Minibinder design review: a cyanobacterial 8-oxo-dGTP diphosphatase

The target is an 8-oxo-dGTP diphosphatase from Cyanobacteriota, an enzyme of a class that hydrolyzes oxidized nucleotides. Its site combines strands, the surrounding loops and a glutamate-rich helix. The binder is a 76-residue helical miniprotein. Nothing here has been made or assayed, so every structure and binding effect is a prediction.

Target sequence: MDNGSDDRIQVAIAILYRENRFLMQLRDNDPRIVHPGCWGFFGGHIEPGESSEVAVVRELIEEIGYTMPSVTRFKDYADEKVIRHVFHAPLTVGLEKLVLMEGWDLGLLSRDDIVRGECFSDRANQVRPMGATHQQILLDFIEANGSING

Starting binder sequence: SKREEILKNFKKQVEYLEALAKKFGLSPESIEYFKEIAKEGISQIDAAVKSPDFTEEDVKKVYRYFIRKLYRILEG

In silico complex, binder last:
Amino acid sequence: MDNGSDDRIQVAIAILYRENRFLMQLRDNDPRIVHPGCWGFFGGHIEPGESSEVAVVRELIEEIGYTMPSVTRFKDYADEKVIRHVFHAPLTVGLEKLVLMEGWDLGLLSRDDIVRGECFSDRANQVRPMGATHQQILLDFIEANGSING
Amino acid sequence: SKREEILKNFKKQVEYLEALAKKFGLSPESIEYFKEIAKEGISQIDAAVKSPDFTEEDVKKVYRYFIRKLYRILEG
């Protein structure tokens, strides 16, 4: 919990992987929100009194109707504005089983997409960038867990 | 009541998030959008609290809808 001087926003996000690819959300292309039209993780804010583990599970259900089969912590990433609690789990269903309730599109990004920092979106009908922070988190995850690609 | 507490908590979150929005230096357009969403959220949550057909869970869903929109303005 806040130690009385930490004003940073806390979020819980999920790295979901299936068949050597990573599930990501394309954020709405609305300039009034941050990172408009960029690929990023599913997840969101941690509610008062809620643990980061509970928050990530809740957010995945709310955003795409997916119940994570496990909740495994990868790392915490912090900057001057945000603390990101990063978890990972397998995606045990195909995209057709998911219901996108938040955002413009969803997609399974390949390792090459992640290295380039961009991926084509069917819904946007164009190539869209990844958010730089989320790209780096994925690159770190891949390096730490390289056997997942094998 | 527990339902009334949900509205009170939303107002507290609005105050906290509005202070962060100013501290983060968000554009006037984003701050105005924040205020519009906050005002609508207060109105809709209050209506849900007063509805005899709404459960506590129903009120929480309205809360979460608006709080998520506010966070999207501040953080990606």

In the starting model, binder helix 1 lies against target D7, I9 and K81, and helix 2 meets target R32. Helix 3 pairs its arginines with target E47, E59, E62, E63 and E102, and the binder's tail reaches target V82 and R84. Each variant is built from and compared with the reference, the best design so far, which at first is this starting binder. Mutations always refer to the binder.

Variant 1. Given A19R/F24W, the variant is expected to surpass the reference in binding the target. Both mutations are in helix 1. W24 touches target I9 and K81, as F24 does, while R19 only grazes target G4 from a position that had no steady contact. The larger ring may cover these side chains more fully, but neither mutation is tested alone. Both are carried forward.

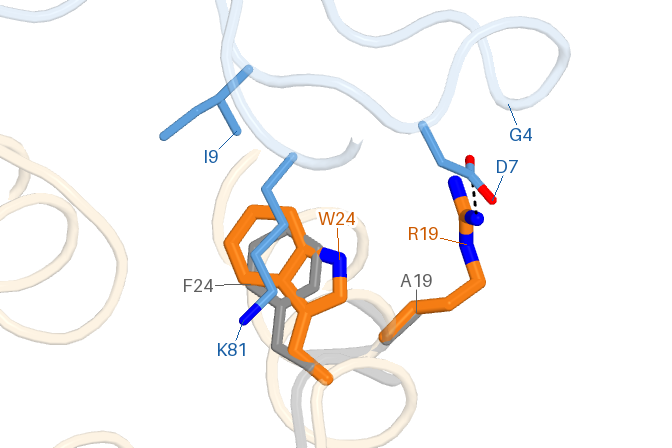
F24W and A19R with target G4, D7, I9 and K81; old side chains are gray, new ones orange and target residues blue. Here and below, any dashes link polar atoms that lie close in one sampled model; the text goes by what most predictions agree on, which may be fewer bonds.

Variant 2. The K23E variant's predicted affinity is higher than the reference's. This helix 1 mutation gives up a salt bridge with target D7, and E23 finds no steady partner. Binder Y16 gains contact with D7 while L20 loses it. These contacts do not explain the improvement, but E23 joins the reference.

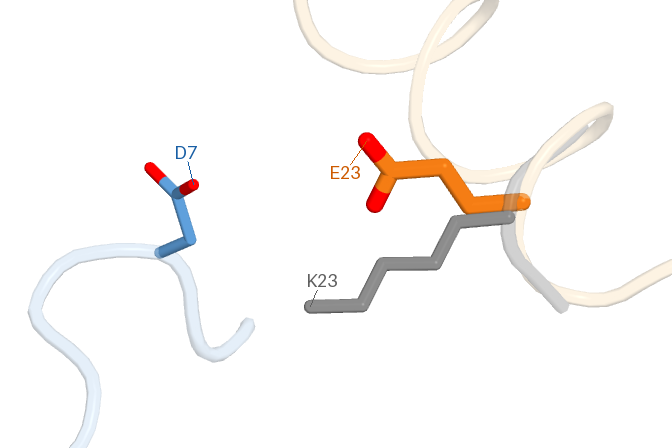
K23E with target D7.

Variant 3. Computationally, the binder carrying E75V/G76M binds favorably compared with the reference. In the tail, V75 retains contact with target V82 but gives up the glutamate's contact with I9 and salt bridge with R84. Where G76 hardly reaches the target, M76 nestles among R27, H35, C38, G131 and H134. Filling this space with a flexible, nonpolar side chain is a plausible source of the gain, though V75 may contribute. Both mutations are kept.

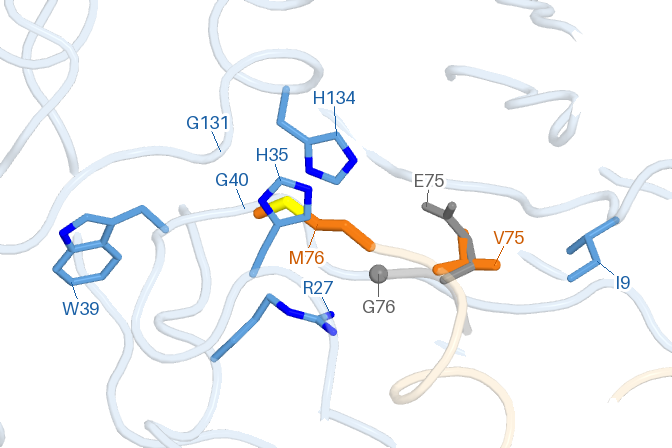
G76M and E75V with target I9, R27, H35, G131 and H134.

Variant 4. With R72Q, the variant is expected to equal the reference in binding. In helix 3, binder R72 forms a salt bridge with target E102 and a hydrogen bond to Q25, but sits near the positive R27. Q72 loses the Q25 bond, hydrogen-bonds to E102 and touches target I33. Relief of repulsion may offset the lost attraction. R72 stays.

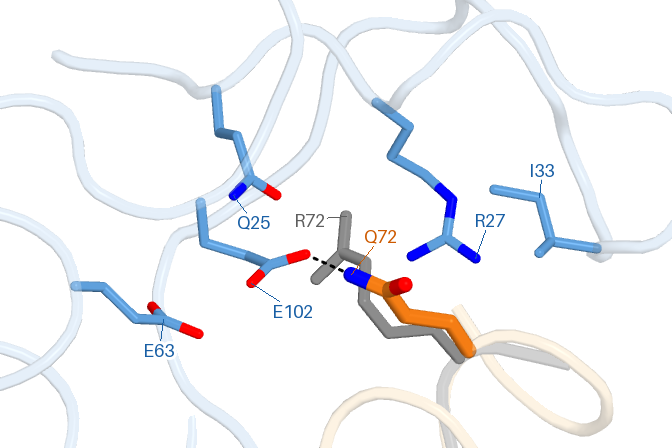
R72Q with target Q25, R27, I33 and E102.

Variant 5. The modelled affinity of E29N/I67V/L74P is about that of the reference. Residue 29 in helix 2 remains marginal to target R32, and V67 in helix 3 still meets target H45. P74 loses the leucine's contact with target I9. Proline disrupts helices, but may be tolerated this close to the end of one. The reference is unchanged.

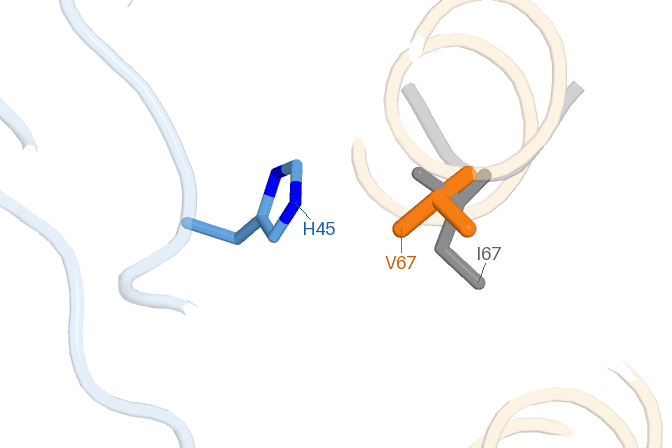
I67V with target H45.

Variant 6. In the calculations, N9Q/L20K/R72Y binds more favorably than the reference. In helix 1, Q9 newly reaches target P48, and K20 keeps the leucine's contact with target I9 while adding a salt bridge and a hydrogen bond to D7. Y72 trades the arginine's E102 salt bridge for a seat among target R27, D28, I33 and E102, with hydrogen bonds to D28. A neutral ring with a polar tip plausibly suits this mix of charges, but the credit cannot be divided. This variant becomes the reference.

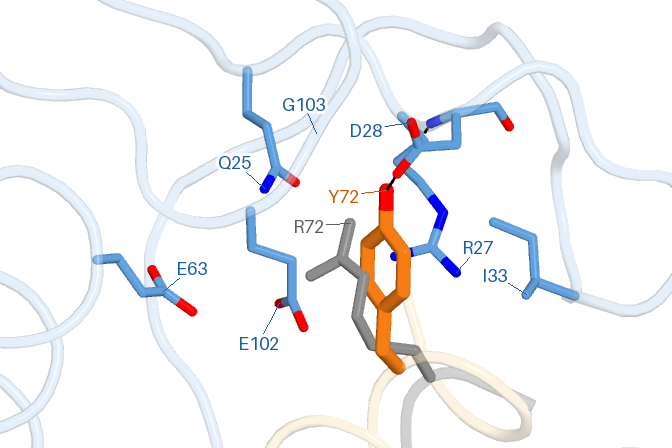
R72Y with target R27, D28, I33 and E102.

Variant 7. Given Y33D/I67H/Y72V, the variant is expected to fall far short of the reference. D33 in helix 2 loses most of the tyrosine's contact with target R32, and binder S30 also lets go of R32. V72 touches target I33 but loses R27, D28 and E102. H67 adds hydrogen bonds to target H45 and E47. Weakening the hold on both sides of the target's D28–V34 loop may explain the large drop, though H67 cannot be cleared. None is kept.

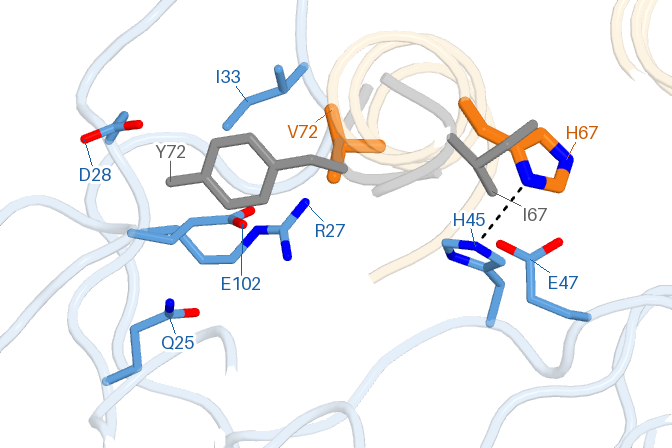
Y72V and I67H with target R27, D28, I33, H45, E47 and E102.

Variant 8. Y16F/I67A has about the same predicted affinity as the reference. Lacking the hydroxyl, F16 in helix 1 loses the hydrogen bonds to the backbone of target D7, R8 and I9, but rests against D7 and I9. A67 nearly loses target H45. Neither the hydroxyl nor the bulk at 67 appears essential. The reference stands.

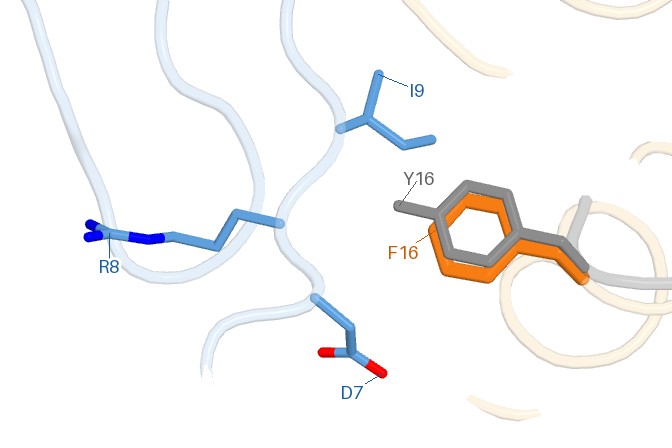
Y16F with target D7, R8 and I9.

Variant 9. Computationally, the binder carrying M76Y binds comparably to the reference. The terminal tyrosine retains target R27, H35 and G131, loses C38, and adds W39, G40 and H134, with hydrogen bonds to the W39 and G131 backbone. The pocket seems to accept either large side chain, with no clear reward for the added bonds. M76 stays.

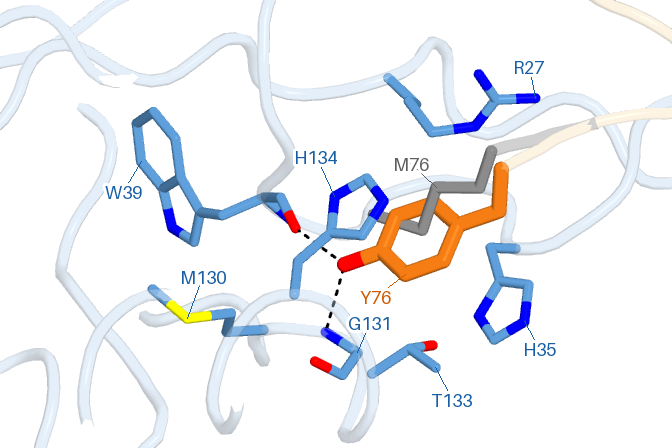
M76Y with target R27, H35, W39, G131 and H134.

Variant 10. With R19K/E23A/E29G, binding is expected to match the reference. Binder R19 by now forms a salt bridge with target D7, which K19 does not maintain. Residue 23 still has no steady contact, and G29 gives up most of its contact with target R32. These positions look peripheral, and the mutations are not adopted.

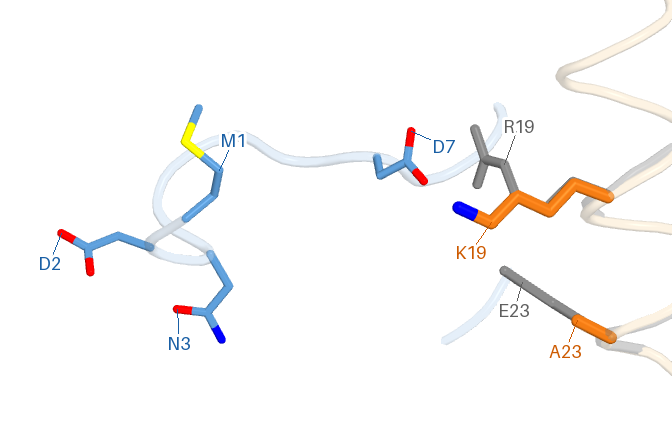
R19K and E23A with target M1, D2, N3 and D7.

Variant 11. The predicted affinity of Y33R/Y72N/V75I is lower than the reference's. R33 still touches target R32 but brings a like charge beside it. N72 hydrogen-bonds to target E102 while losing the ring's packing and its D28 bonds. I75 retains target I9 but not V82. Lost packing at 72 is a plausible cause, although the mutations are not separated. All are dropped.

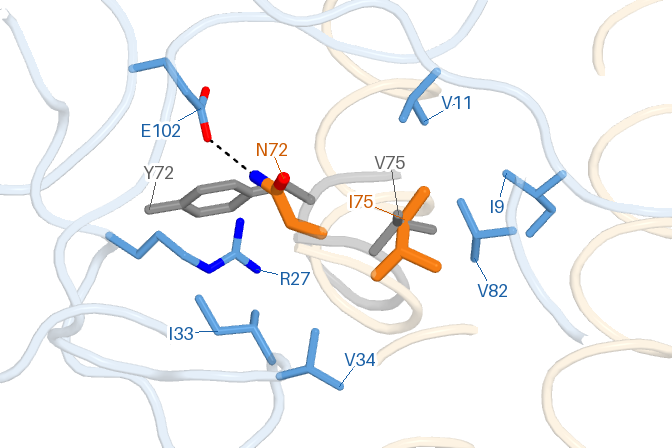
Y72N and V75I with target I9, R27, I33, V82 and E102.

Variant 12. In the model, S30L/Y63F binds unfavorably compared with the reference. L30 in helix 2 still touches target R32 but cannot make the serine's hydrogen bond to its backbone. In helix 3, residue 63 only brushes target E47 as either tyrosine or phenylalanine. A leucine may fit poorly against the R32 loop, but Y63F could also contribute. The reference is retained.

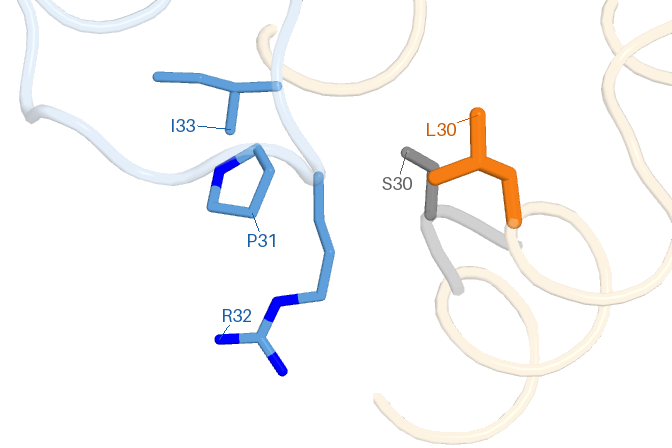
S30L with target P31, R32 and I33.

Variant 13. Given K20W/E29Q/S30Y, the variant is expected to equal the reference. W20 abandons target D7, keeps I9, and reaches K81 and V82, with a hydrogen bond to the K81 backbone. Y30 loses the serine's hydrogen bond but spreads across target R32, I33 and V34, while Q29 bonds to the backbone of target P31. The new contacts may compensate, so the serine's bond is apparently replaceable. The reference does not change.

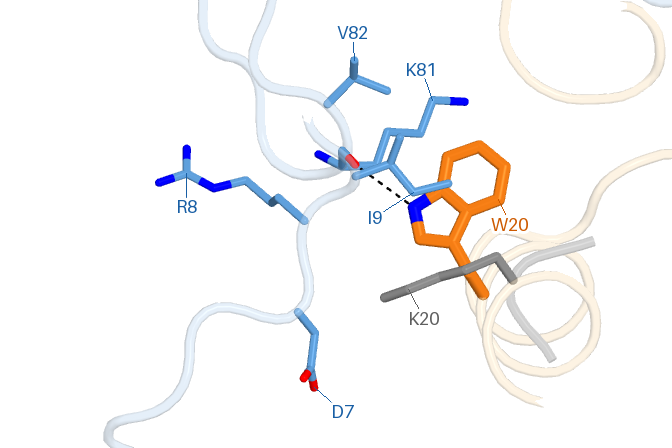
K20W with target D7, I9, K81 and V82.

Variant 14. The computed affinity of Y33F/Y71N is about the same as the reference's. F33 lies against target R32 as the tyrosine does, suggesting that the hydroxyl is unnecessary. N71 in helix 3 gives up most of the ring's contact with target I9, V11 and H45. The contacts do not explain why this costs so little. Neither mutation is kept.

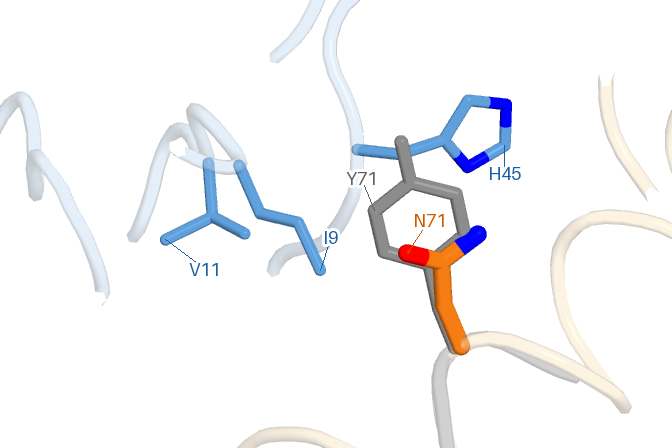
Y71N with target I9, V11 and H45.

Variant 15. Computationally, Q9I/W24I/E29Q binds on a par with the reference. Binder I9 scarcely reaches target P48, and I24 loses most of the tryptophan's contact with target I9, K81 and V82. Q29 still meets target R32. Even the ring at 24 seems dispensable in this background. The reference stays.

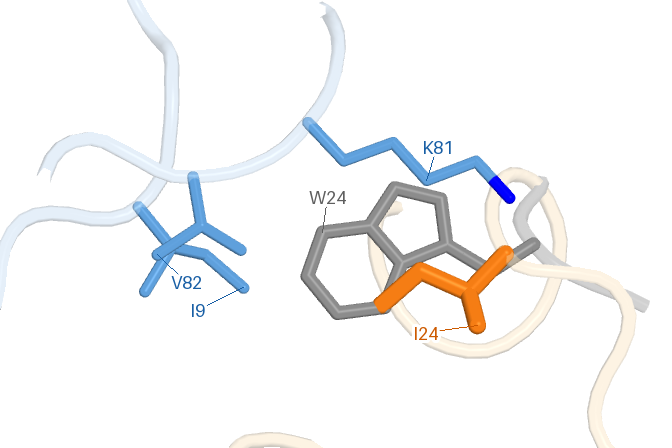
W24I with target I9, K81 and V82.

Variant 16. With Q9M/W24Y, the variant is expected to bind as well as the reference. M9 preserves the contact with target P48. Y24 keeps target I9 and K81, loses V82, and hydrogen-bonds to the K81 backbone. Both helix 1 positions appear permissive, and the reference is retained.

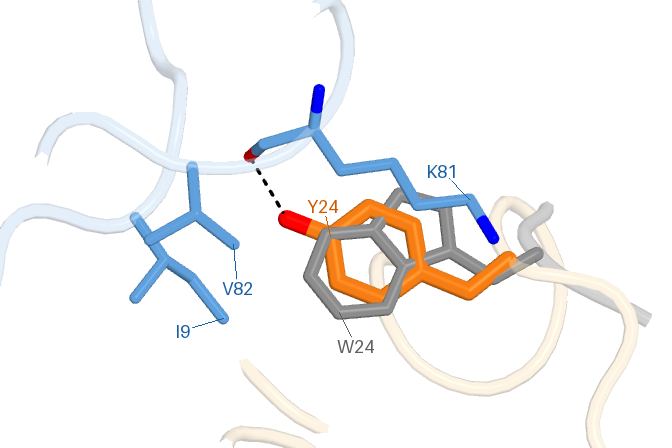
W24Y with target I9, K81 and V82.

Variant 17. The predicted affinity of Y72I/M76Y is level with the reference's. I72 loses the D28 hydrogen bonds but still lies against target I33 and E102, and Y76 sits much as in variant 9. Since M76Y alone is neutral, the D28 bonds are probably optional. Unlike valine or asparagine at 72, isoleucine maintains packing against both I33 and E102, which may matter more. Neither mutation is adopted.

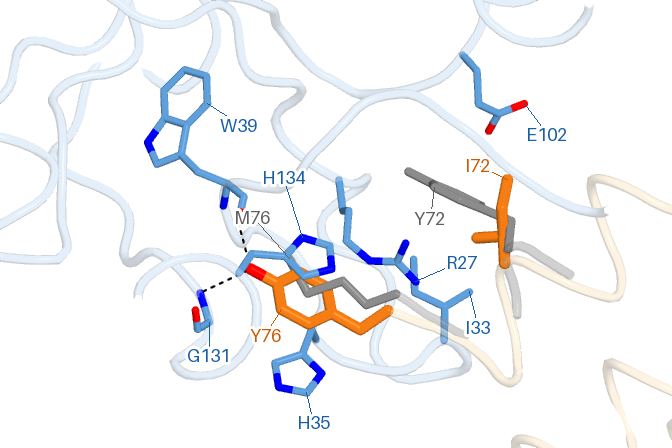
M76Y and Y72I with target R27, I33, H35, W39, E102 and H134.

Variant 18. In the calculations, Y33I/I73L binds less favorably than the reference. Binder I33 still touches target R32. L73 in helix 3 also meets R32, but the main-chain hydrogen bond from residue 73 to target V34 disappears. Binder S30 loses its hold on R32, and Y72 its bond to the target D28 backbone. The binder may sit less well on this loop, through either mutation. Both are dropped.

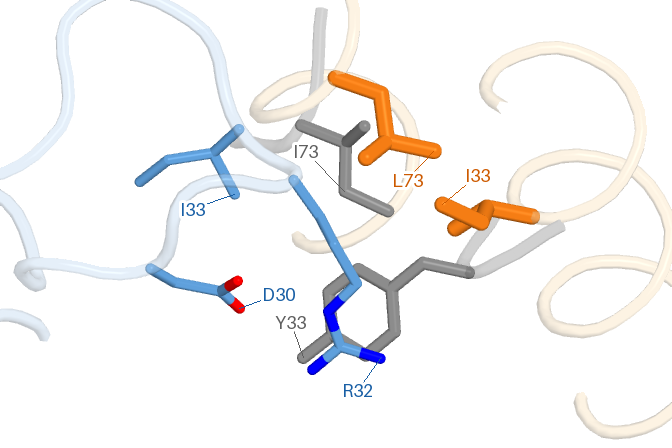
I73L and Y33I with target D30, R32 and I33.

Variant 19. Given Y33K, the variant is expected to equal the reference in binding. K33 lies along target R32 and I33 and forms a salt bridge with target D30, which may offset the like charge of R32. Position 33 therefore seems to require no ring, and positive charge there is unlikely to explain variant 11 by itself. Y33 stays.

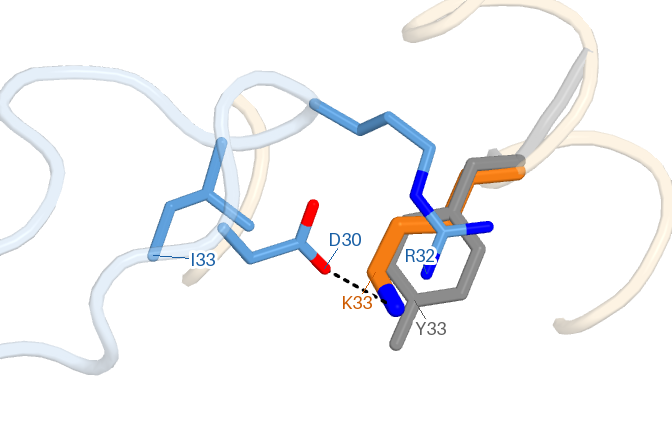
Y33K with target D30, R32 and I33.

The best design overall is variant 6, which carries N9Q/A19R/L20K/K23E/F24W/R72Y/E75V/G76M relative to the start. It is predicted to bind far better than the starting binder, and its interface is modelled with confidence.

Final binder sequence: SKREEILKQFKKQVEYLERKAKEWGLSPESIEYFKEIAKEGISQIDAAVKSPDFTEEDVKKVYRYFIRKLYYILVM

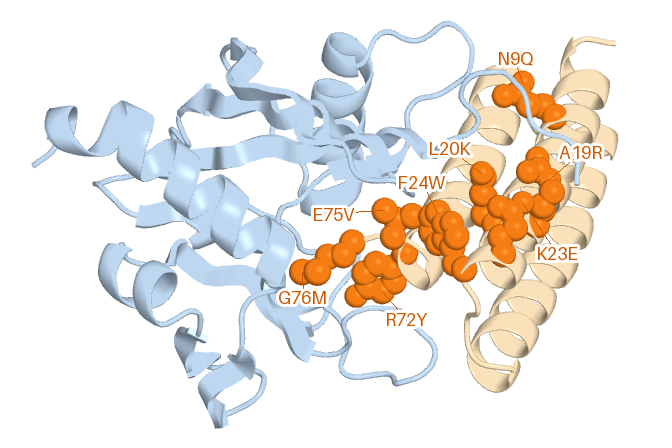
The final complex, with the target pale blue, the binder pale orange and side chains that differ from the start as orange spheres.

The predictions favor a binder that fills the pocket at target R27, H35 and G131 with a large residue at 76, methionine or tyrosine, next to valine at 75 on target V82. At 72 they favor tyrosine, or possibly isoleucine, lying against target I33 and E102. Binder S30, Y33 and I73 hold the target's R32–V34 stretch, with phenylalanine or lysine also acceptable at 33. Binder R64 and R68 supply positive charge to the target's glutamates, although neither is varied here.

Along helix 1, the predictions accept several ways of covering target D7, I9 and K81: tyrosine or phenylalanine at 16, lysine or tryptophan at 20, and tryptophan, tyrosine or isoleucine at 24. At 23 they favor glutamate over lysine, with alanine tolerated. Positions 9, 19, 29, 71 and 74 look forgiving, as do smaller nonpolar residues at 67.

What the predictions disfavor is mostly a looser fit around the target's D28–V34 loop. Every variant predicted to bind worse alters a residue facing it: valine or asparagine at 72, aspartate, arginine or isoleucine at 33, leucine at 30, or leucine at 73. Each comes with other mutations, so these are substitutions to treat with caution rather than established individual causes.